Minibinder variants against glucose-1-phosphate adenylyltransferase

The target is glucose-1-phosphate adenylyltransferase from Rhodobacterales.

Target sequence: MSVIAYRNEARPAGAATWPRDVLPILLAGGKGSRLHELTEMICKPAVPFLGSTRIVDFTMENLRLGGAPEVLVATQYRPNLLHNHLKNRWNDSVAVGIRHAPQMTGRPEGSKGTADAVRLMIDEIDAAAPRDVLILAADHVYRMDYRGMIDAHRAQGAAVTVAADCVPRDAASAFGILETDCADRIIRFVEKPSSAPTWSGNPAVALASMGLYIFRWDALRALLMNNPGALDFGHDILPQAVSRGEAYAHTPGAQTPFYWRDVGTLDALRAAALDFMSDRPPFDLPTPPGAISRLGVVDSIVMKGAFVSEGALVAKSIVAPGAAVPFAMAIGVDPKSDAMRFRRTPDGTVLVTPAMIAEMQPMADLHVSAGR

Starting binder sequence: SAIKVYRNRKGDVIANYPRDDGSHRVFAHEGPLTPRKLARLKAVVREVRDTGVADEAELERIFDPDAD

Predicted starting complex, target first:
């Protein structure tokens, strides 16, 4: 059953910085299969980051700071924790309208892709009659002023504006890669290329799509209706807008430092969290984390609800909620034993879950005195 | 006095040894130990309980699948 917008309460008038005719739509349906056991029972946007912050909170805080009165949230995989979290943490700041794709389609798989998820909501978006829609991903770690992007979009008269950031060239295969002209018009686009293109003069970087778009609604509506087989924005929709000369890039990092991370793997999740544990965090977390340093914990994330006993050593690890690392156990120091007990990535991150700990049975008879 | 030994469902045996200097050593054996090696491990565990220090060379031999 889709969740109708919870709220009909007016937002404070002091939020007049958000344009009334821009409707944000948050795509929160992803499982996050590359996070493995962390997403067995919850969707990726609901995965804990640090303290009480969950991955989706980064986008929700950007909306709150921008003064957005509301957001439509498309959910799909394992939505219950996400739904409760959005209601309890965010709905009083940004009115959350949840749309659960399996309930809308009557099929357990729900929508077939990011563009298909928006297609399911066409009638509702038409009823809201926005000039533009802001399409947001729920699985990035970043701080961004969406109003600047909205302003640039409208100043260009664009049908679509794509948020972009430079990434190392060796990371380019994870993203849609852009080339622009001097007026920021996207003149070339390749989705997740097998090798990094060298369109720019700088061989060290590529300009990556952040998967975050502003569309003029009439333009997006036409693309969705005229192309019912188009399922994904990056693969199916954006190439058409680019070929028509109607797509522009907005690069928030062009003039100022900009932090943006796709936390799509266990290694990426750990690396991003460690950035926020450093002496110079990139920005303030959406919810202050409290105390996060612990004896015997090195280069690791101990998620809320996890526990590391006295005398244990936890290195290069993610300790999932509910996991209790017992006395004297060492994790992240011996690759052979780590792989036998836990999930170890090729880059050496160790995921520790309650079920994995529970499979380790103490050999208690070794500690009993022989004979007396 | 803190050597802790665990077994998983497959029968793998893992011994965790926090040393006095704060470093940790881990010994791991795929599959069950033989009864002889298990008896030797019991003796090492008892010695660590009594003295605080493990015979790491003996642990290496116990956990080596090619050693007796």
């Amino acid at each position: 059953m889709s969740v109708i917008a919870y709220r009909n309460e007016a937002r404070p008038a002091g939020a007049a910085t958000w344009p009334r005719d821009v409707l944000p739509i948050l795509l929160a349906g992803g499982k996050g299969s590359r996070l493995h056991e962390l997403t067995e029972m919850i969707c990726k946007p609901a995965v804990p980051f640090l303290g009480s912050t969950r991955i989706v909170d980064f986008t929700m805080e950007n909306l709150r700071l921008g003064g957005a009165p509301e957001v439509l949230v498309a959910t799909q995989y394992r939505p219950n924790l996400l739904h409760n979290h959005l209601k309890n943490r965010w709905n009083d700041s940004v009115a959350v309208g949840i749309r659960h794709a399996p309930q809308m389609t009557g099929r357990p798989e729900g929508s077939k892709g990011t563009a298909d998820a928006v297609r399911l909501m066409i009638d509702e978006i038409d009823a809201a009659a926005p000039r533009d829609v802001l399409i947001l991903a729920a699985d990035h770690v970043y701080r961004m002023d969406y109003r600047g992007m909205i302003d640039a979009h409208r100043a260009q008269g664009a049908a679509v504006t794509v948020a972009a950031d430079c990434v190392p060239r060796d990371a380019a295969s994870a993203f849609g890669i852009l080339e622009t002209d001097c007026a920021d018009r996207i003149i070339r686009f390749v989705e997740k290329p097998s090798s990094a293109p060298t369109w720019s003069g700088n061989p060290a970087v590529a300009l990556a799509s952040m998967g975050l778009y502003i569309f003029r609604w009439d333009a997006l509506r036409a693309l969705l209706m005229n192309n019912p087989g188009a399922l994904d924005f990056g693969h199916d929709i954006l190439p058409q807008a680019v070929s028509r000369g109607e797509a522009y890039a907005h690069t928030p990092g062009a003039q100022t430092p900009f932090y943006w991370r796709d936390v799509g793997t266990l290694d990426a999740l750990r690396a991003a969290a460690l950035d926020f544990m450093s002496d110079r965090p990139p920005f303030d977390l959406p919810t202050p984390p409290g105390a996060i340093s612990r004896l015997g914990v090195v280069d690791s994330i101990v998620m809320k609800g996890a526990f590391v006993s006295e005398g244990a050593l936890v290195a290069k690890s993610i300790v999932a909620p509910g996991a209790a690392v017992p006395f004297a156990m060492a994790i992240g120091v011996d690759p052979k034993s780590d792989a036998m007990r836990f999930r170890r990535t090729p880059d050496g991150t160790v995921l520790v879950t309650p079920a994995m700990i529970a499979e380790m049975q103490p050999m208690a008879d070794l500690h009993v005195s022989a004979g007396r | 006095s803190a050597i802790k030994v665990y077994r998983n469902r497959k029968g793998d045996v893992i011994a965790n040894y926090p040393r006095d200097d704060g470093s940790h050593r881990v010994f791991a054996h795929e599959g069950p130990l033989t009864p002889r090696k298990l008896a030797r491990l019991k003796a090492v565990v008892r010695e660590v309980r009594d003295t605080g220090v493990a015979d790491e060379a003996e642990l290496e031999r116990i956990f080596d699948p090619d050693a007796d």

All structures here are computer models, and the effects on binding are predicted from them rather than measured.

Trial 1 is K4->E, and the variant is predicted to bind about as strongly as the starting design. In the binder's first strand, K4 lies against target F327 and A328, whereas E4 lies against target H367. The strand also gains backbone hydrogen bonds to target L366 and V368, while binder V45 loses contact with H367. Reversing the charge makes little net difference, which suggests that charge matters little here. The starting design remains the running best.

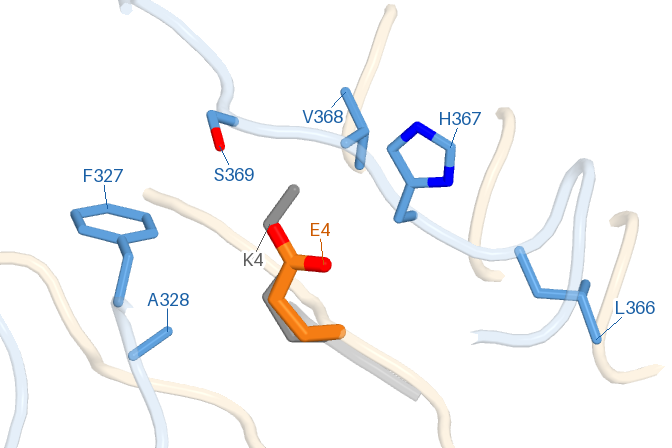
K4->E near target F327, A328 and H367, with the old side chain in gray, the new one in orange and target residues in blue. In every panel, a dashed line is a polar contact in that particular model; the discussion ignores those that don't recur across predictions.

Trial 2, A28->F + L38->S, is predicted to be very harmful to binding. Binder A28, in the third strand, sits against S337 and M340 on a target helix, and its backbone hydrogen-bonds to target K336. L38, in the binder's helix, only grazes target M363 and L366. The variant cannot be placed reliably on the target, so its contacts are unknown. A phenyl ring may be too large for the alanine's space, or serine may weaken the binder's hydrophobic core. Neither edit is kept.

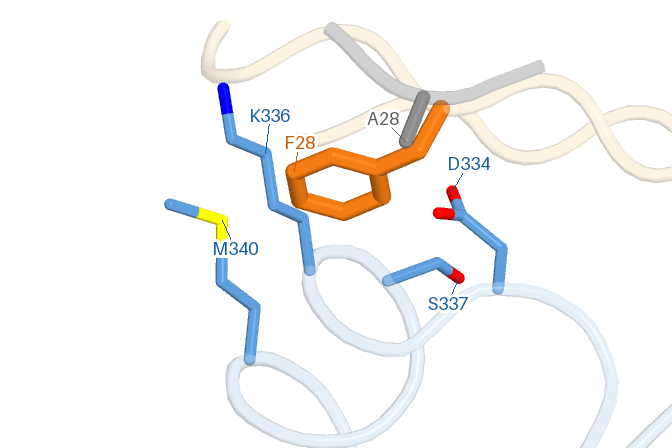
A28->F beside target D334, K336, S337 and M340.

If we introduce Y6->W + E30->W in trial 3, we see tighter predicted binding. In the first strand, W6 keeps the tyrosine's contacts with target P326, M329, M360, Q361 and P362 and also reaches H367. In a binder loop, E30 hardly meets target M340, but W30 rests against both M340 and K336. The binder's S1 and I3 also gain backbone hydrogen bonds to target A370 and V368, although some side-chain contacts with target M363 and H367 are lost. The broad indole rings plausibly cover more nonpolar surface, but their contributions cannot be separated. Both edits enter the running best.

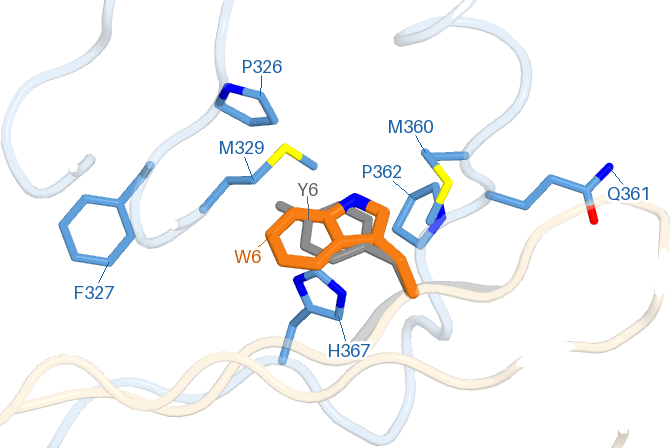
Y6->W among target P326, M329, M360, Q361, P362 and H367.

Trial 4 is I3->W + R7->Y, and in the model this variant seems to bind far less strongly than the running best. Both first-strand positions keep their backbone hydrogen bonds. W3 adds packing against target V368, and Y7 touches target Q361 and P362 as well as the arginine's partner, M363. However, binder S1 loses its bond to target A370, and binder A2 leaves target S369. The bulkier strand may fit poorly at its tip, or the arginine's charge may be missed. Both edits are dropped.

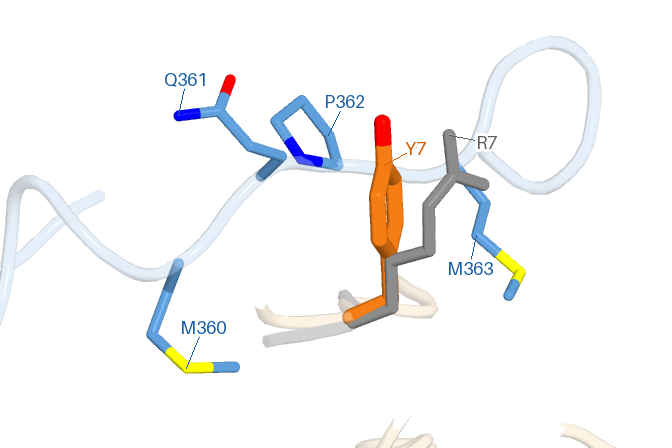
R7->Y alongside target Q361, P362 and M363.

In trial 5, K4->V + R9->S is computed to benefit binding. V4 touches the same target residues as K4 does in the running best: F327, A328 and H367. In the loop after the first strand, R9 lies against target E359, which S9 scarcely reaches. Binder V5 and V13 regain contact with target M363, and binder W6 loses target H367. These contacts do not clearly explain the gain, though valine favors strand conformations and may steady this edge of the sheet. The two edits are carried forward together.

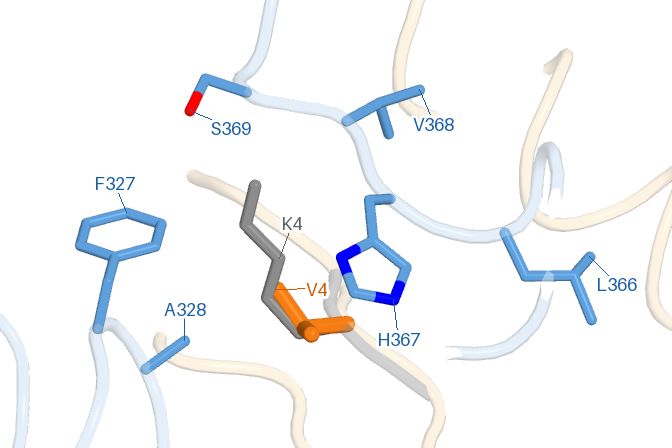
K4->V next to target F327, A328 and H367.

With P18->L in trial 6, the prediction is tighter binding. In the binder's second strand, P18 touches target A328, while L18 reaches target G311 and F327. Binder V4 gives up its contacts with F327 and A328. Since this is a single edit, the gain belongs to position 18. Leucine probably makes a better hydrophobic partner for the phenyl ring, and replacing proline also provides a backbone NH that may suit the strand. L18 joins the running best.

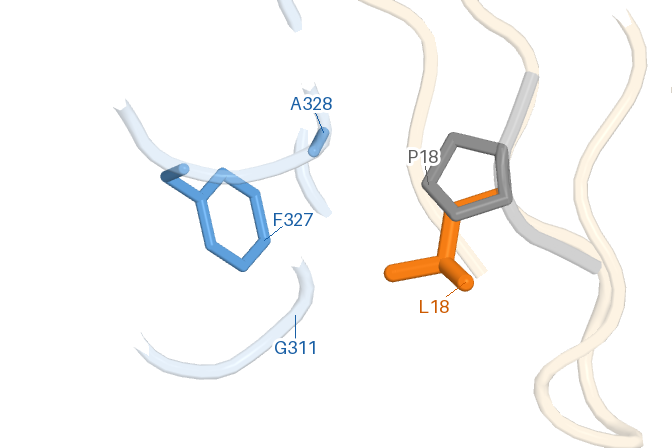
P18->L with target G311, F327 and A328.

Trial 7 is I14->Q + W30->Q, a variant expected to bind much less strongly than the running best. Binder I14, in the second strand, sits against target S337, M340 and R341, and binder W30 covers K336 and M340 on the same target helix. Modelling gives no dependable bound arrangement for the two glutamines. Polar amides probably make a poor substitute for the hydrophobic cover around M340, though either edit could account for most of the loss. The running best is unchanged.

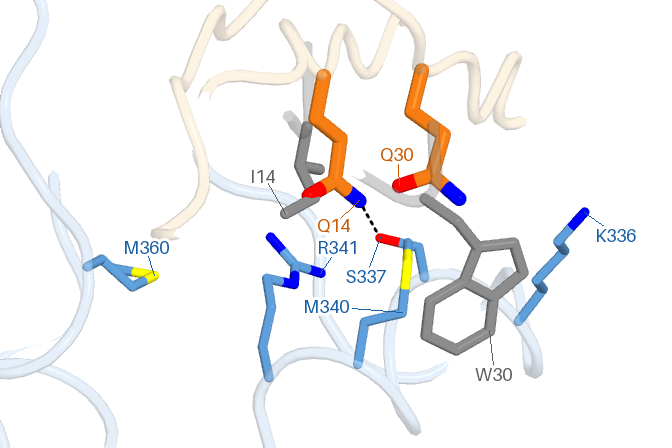
I14->Q + W30->Q around target K336, S337, M340 and R341.

Trial 8, D12->E + N16->L, does severe harm to predicted binding. Both positions are in the second strand, where D12 touches target M340, and N16 lies against target M329 and hydrogen-bonds to the backbone of target A330. The variant's position on the target is too uncertain to describe. Leucine has no side-chain group that can make the asparagine's hydrogen bond, which is one possible cause, but the longer glutamate may also fit badly. The pair is set aside.

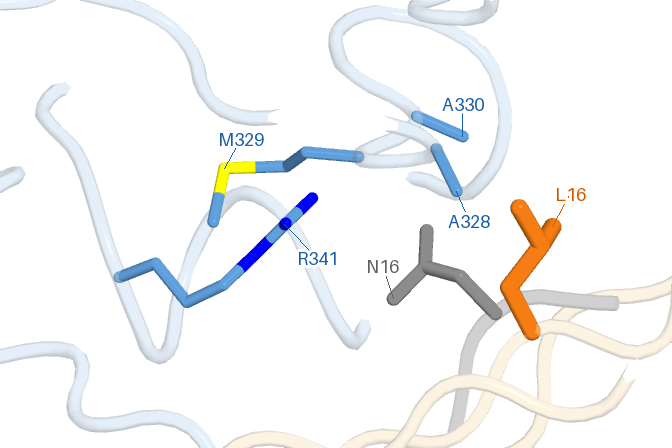
N16->L near target A328, M329, A330 and R341.

If we make L18->P + W30->E in trial 9, we see looser modelled binding. Both edits restore starting residues. Position 18 trades target G311 and F327 for A328, and position 30 loses target K336 and only brushes M340. Binder I14 also loses contact with M340, and binder N8 loses its hydrogen bond to that residue's backbone. The result agrees with trial 6, but the proline alone could explain it, so it does not establish what the tryptophan contributes. The running best keeps L18 and W30.

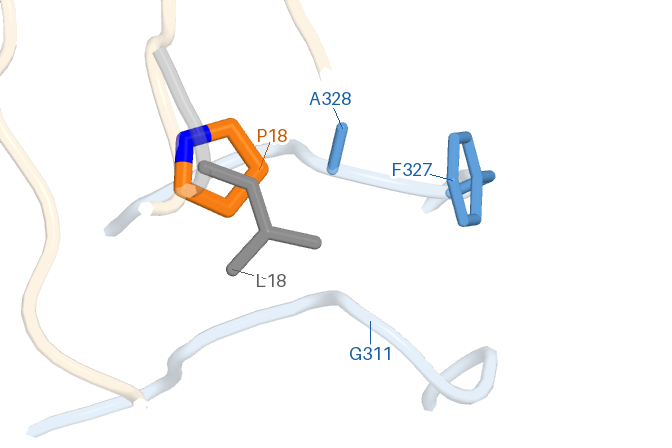
L18->P beside target G311, F327 and A328.

Trial 10 is S1->F + A2->Y, and the model suggests that this variant binds far more weakly than the running best. At the binder's N terminus, F1 keeps the serine's backbone bond to target A370 and adds packing along target V368, S369 and A370. Y2 keeps the alanine's contacts with target F327 and S369 and adds A328 and V368. Farther away, binder N16 loses its bond to target A330, and binder V13 leaves target M363. Accommodating the rings may shift the sheet at the expense of more useful interactions. Neither edit is retained.

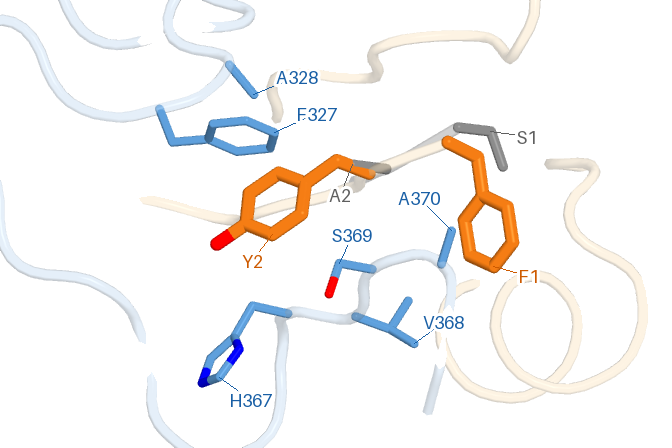
S1->F + A2->Y with target F327, A328, V368, S369 and A370.

In trial 11, I3->Q is predicted to hurt binding. Like isoleucine, glutamine pairs through its backbone with target V368, so the differences lie elsewhere. Among them, binder V5 exchanges its backbone bond to target L366 for one to H367, and binder L18 loses target F327. Isoleucine's preference for strands may help hold this segment in line with the target. I3 stays.

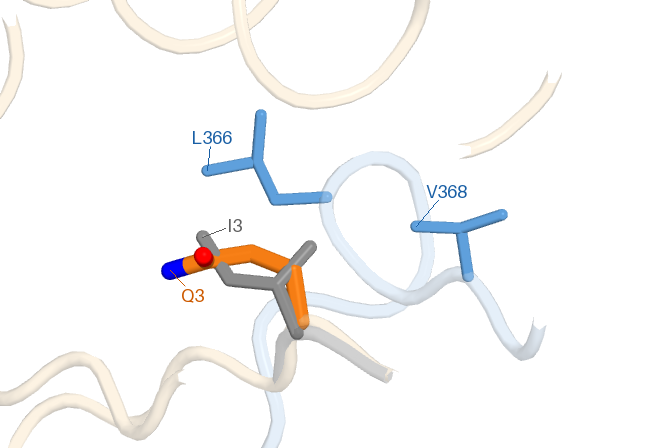
I3->Q next to target L366 and V368.

Introducing A28->I in trial 12 gives looser computed binding. Both side chains touch target K336, S337 and M340, but I28 lacks the alanine's backbone hydrogen bond to K336. Binder V5, N8 and N16 also lose their bonds to target L366, M340 and A330, respectively, while the first strand gains some packing. The larger side chain probably holds the binder's sheet away from the target helix. The edit is not kept.

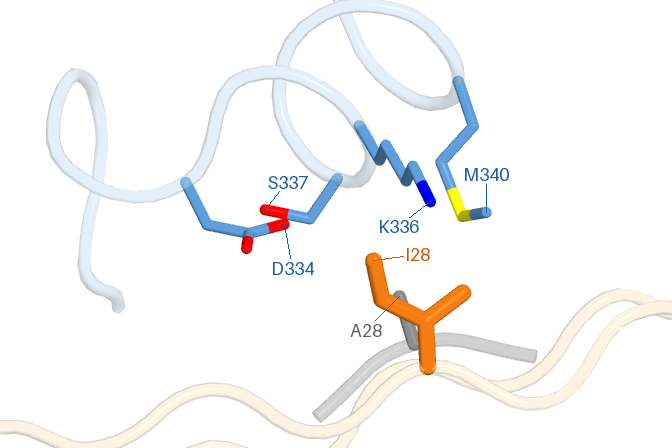
A28->I facing target D334, K336, S337 and M340.

Trial 13 is A28->V, and this variant is expected to bind less strongly than the running best. Valine retains the alanine's packing against target K336, S337 and M340, yet the backbone bond to K336 disappears again, as does the bond from binder V5 to target L366. Even a small branched side chain appears to be too much here. That reading also fits trial 2, although phenylalanine came with a second edit. A28 is retained.

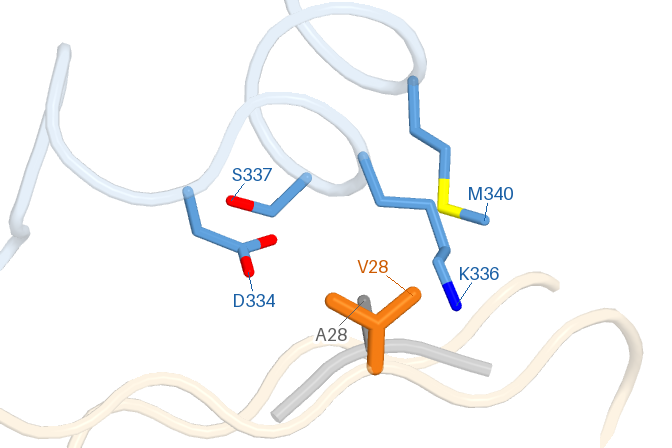
A28->V near target D334, K336, S337 and M340.

Trial 14, V5->F + R7->W, is detrimental to predicted binding. F5 keeps the valine's packing against target M363 and L366 and adds H367, but its backbone bond to L366 gives way to one with H367. W7 keeps the arginine's backbone bond to target Q361 and its contact with M363, and adds packing against Q361. Meanwhile, binder V13 and L41 lose target M363 and L366, respectively. The rings may displace this target segment from its other partners. Both edits are discarded.

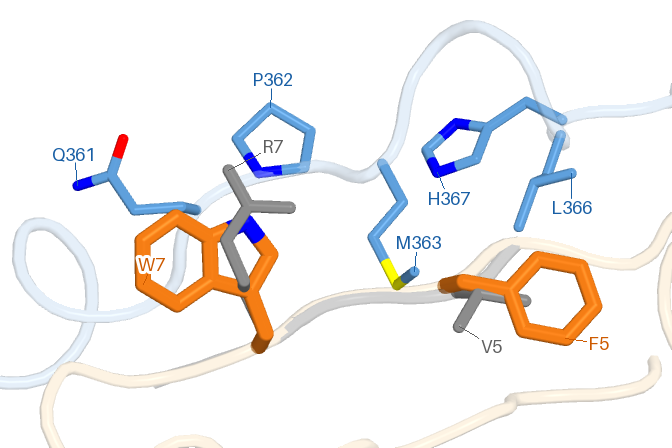
V5->F + R7->W along target Q361, P362, M363, L366 and H367.

The best design overall comes from trial 6 and carries K4->V + Y6->W + R9->S + P18->L + E30->W. It is predicted to bind far better than the starting design, and its interface is modelled with confidence.

Final binder sequence: SAIVVWRNSKGDVIANYLRDDGSHRVFAHWGPLTPRKLARLKAVVREVRDTGVADEAELERIFDPDAD

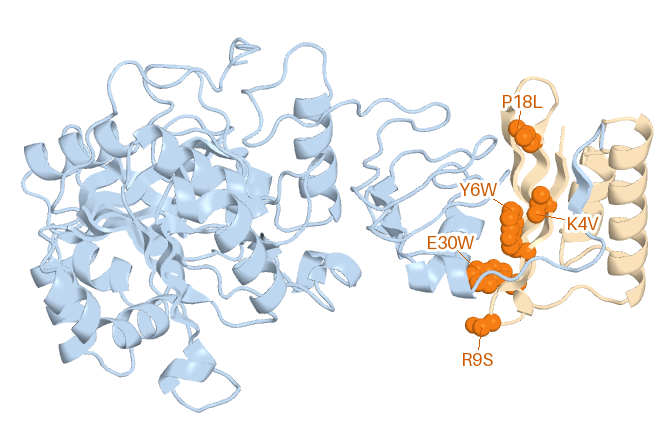
The whole final complex, with the target in pale blue, the binder in pale orange and the side chains that differ from the start as orange spheres.

The predictions favor a binder whose first strand pairs with the target's C-terminal segment, through backbone bonds from binder S1, I3, V5 and R7 to target A370, V368, L366, M363 and Q361. The preferred side chains are small at binder positions 1 and 2, and branched and hydrophobic at 3 and 5. A large aromatic at 6 sits among the target's prolines and methionines, and leucine at 18 meets target F327. W6 is favored together with W30, and V4 together with S9. The binder's helix adds contacts with target L366 and V368.

Against the target helix, the predictions favor hydrophobic cover for M340 from binder I14 and W30, with alanine at 28 to allow a close backbone approach. Nearby, binder N16 supplies a hydrogen bond to target A330. The changes to avoid are a larger residue at 28, glutamine at 3 and proline at 18. Judged only as pairs, glutamines at 14 and 30, D12->E + N16->L, and aromatics at 1 and 2, 3 and 7, or 5 and 7 are also disfavored. Those aromatic pairs all add local contact, but each loses a hydrogen bond to the target's backbone and weakens predicted binding.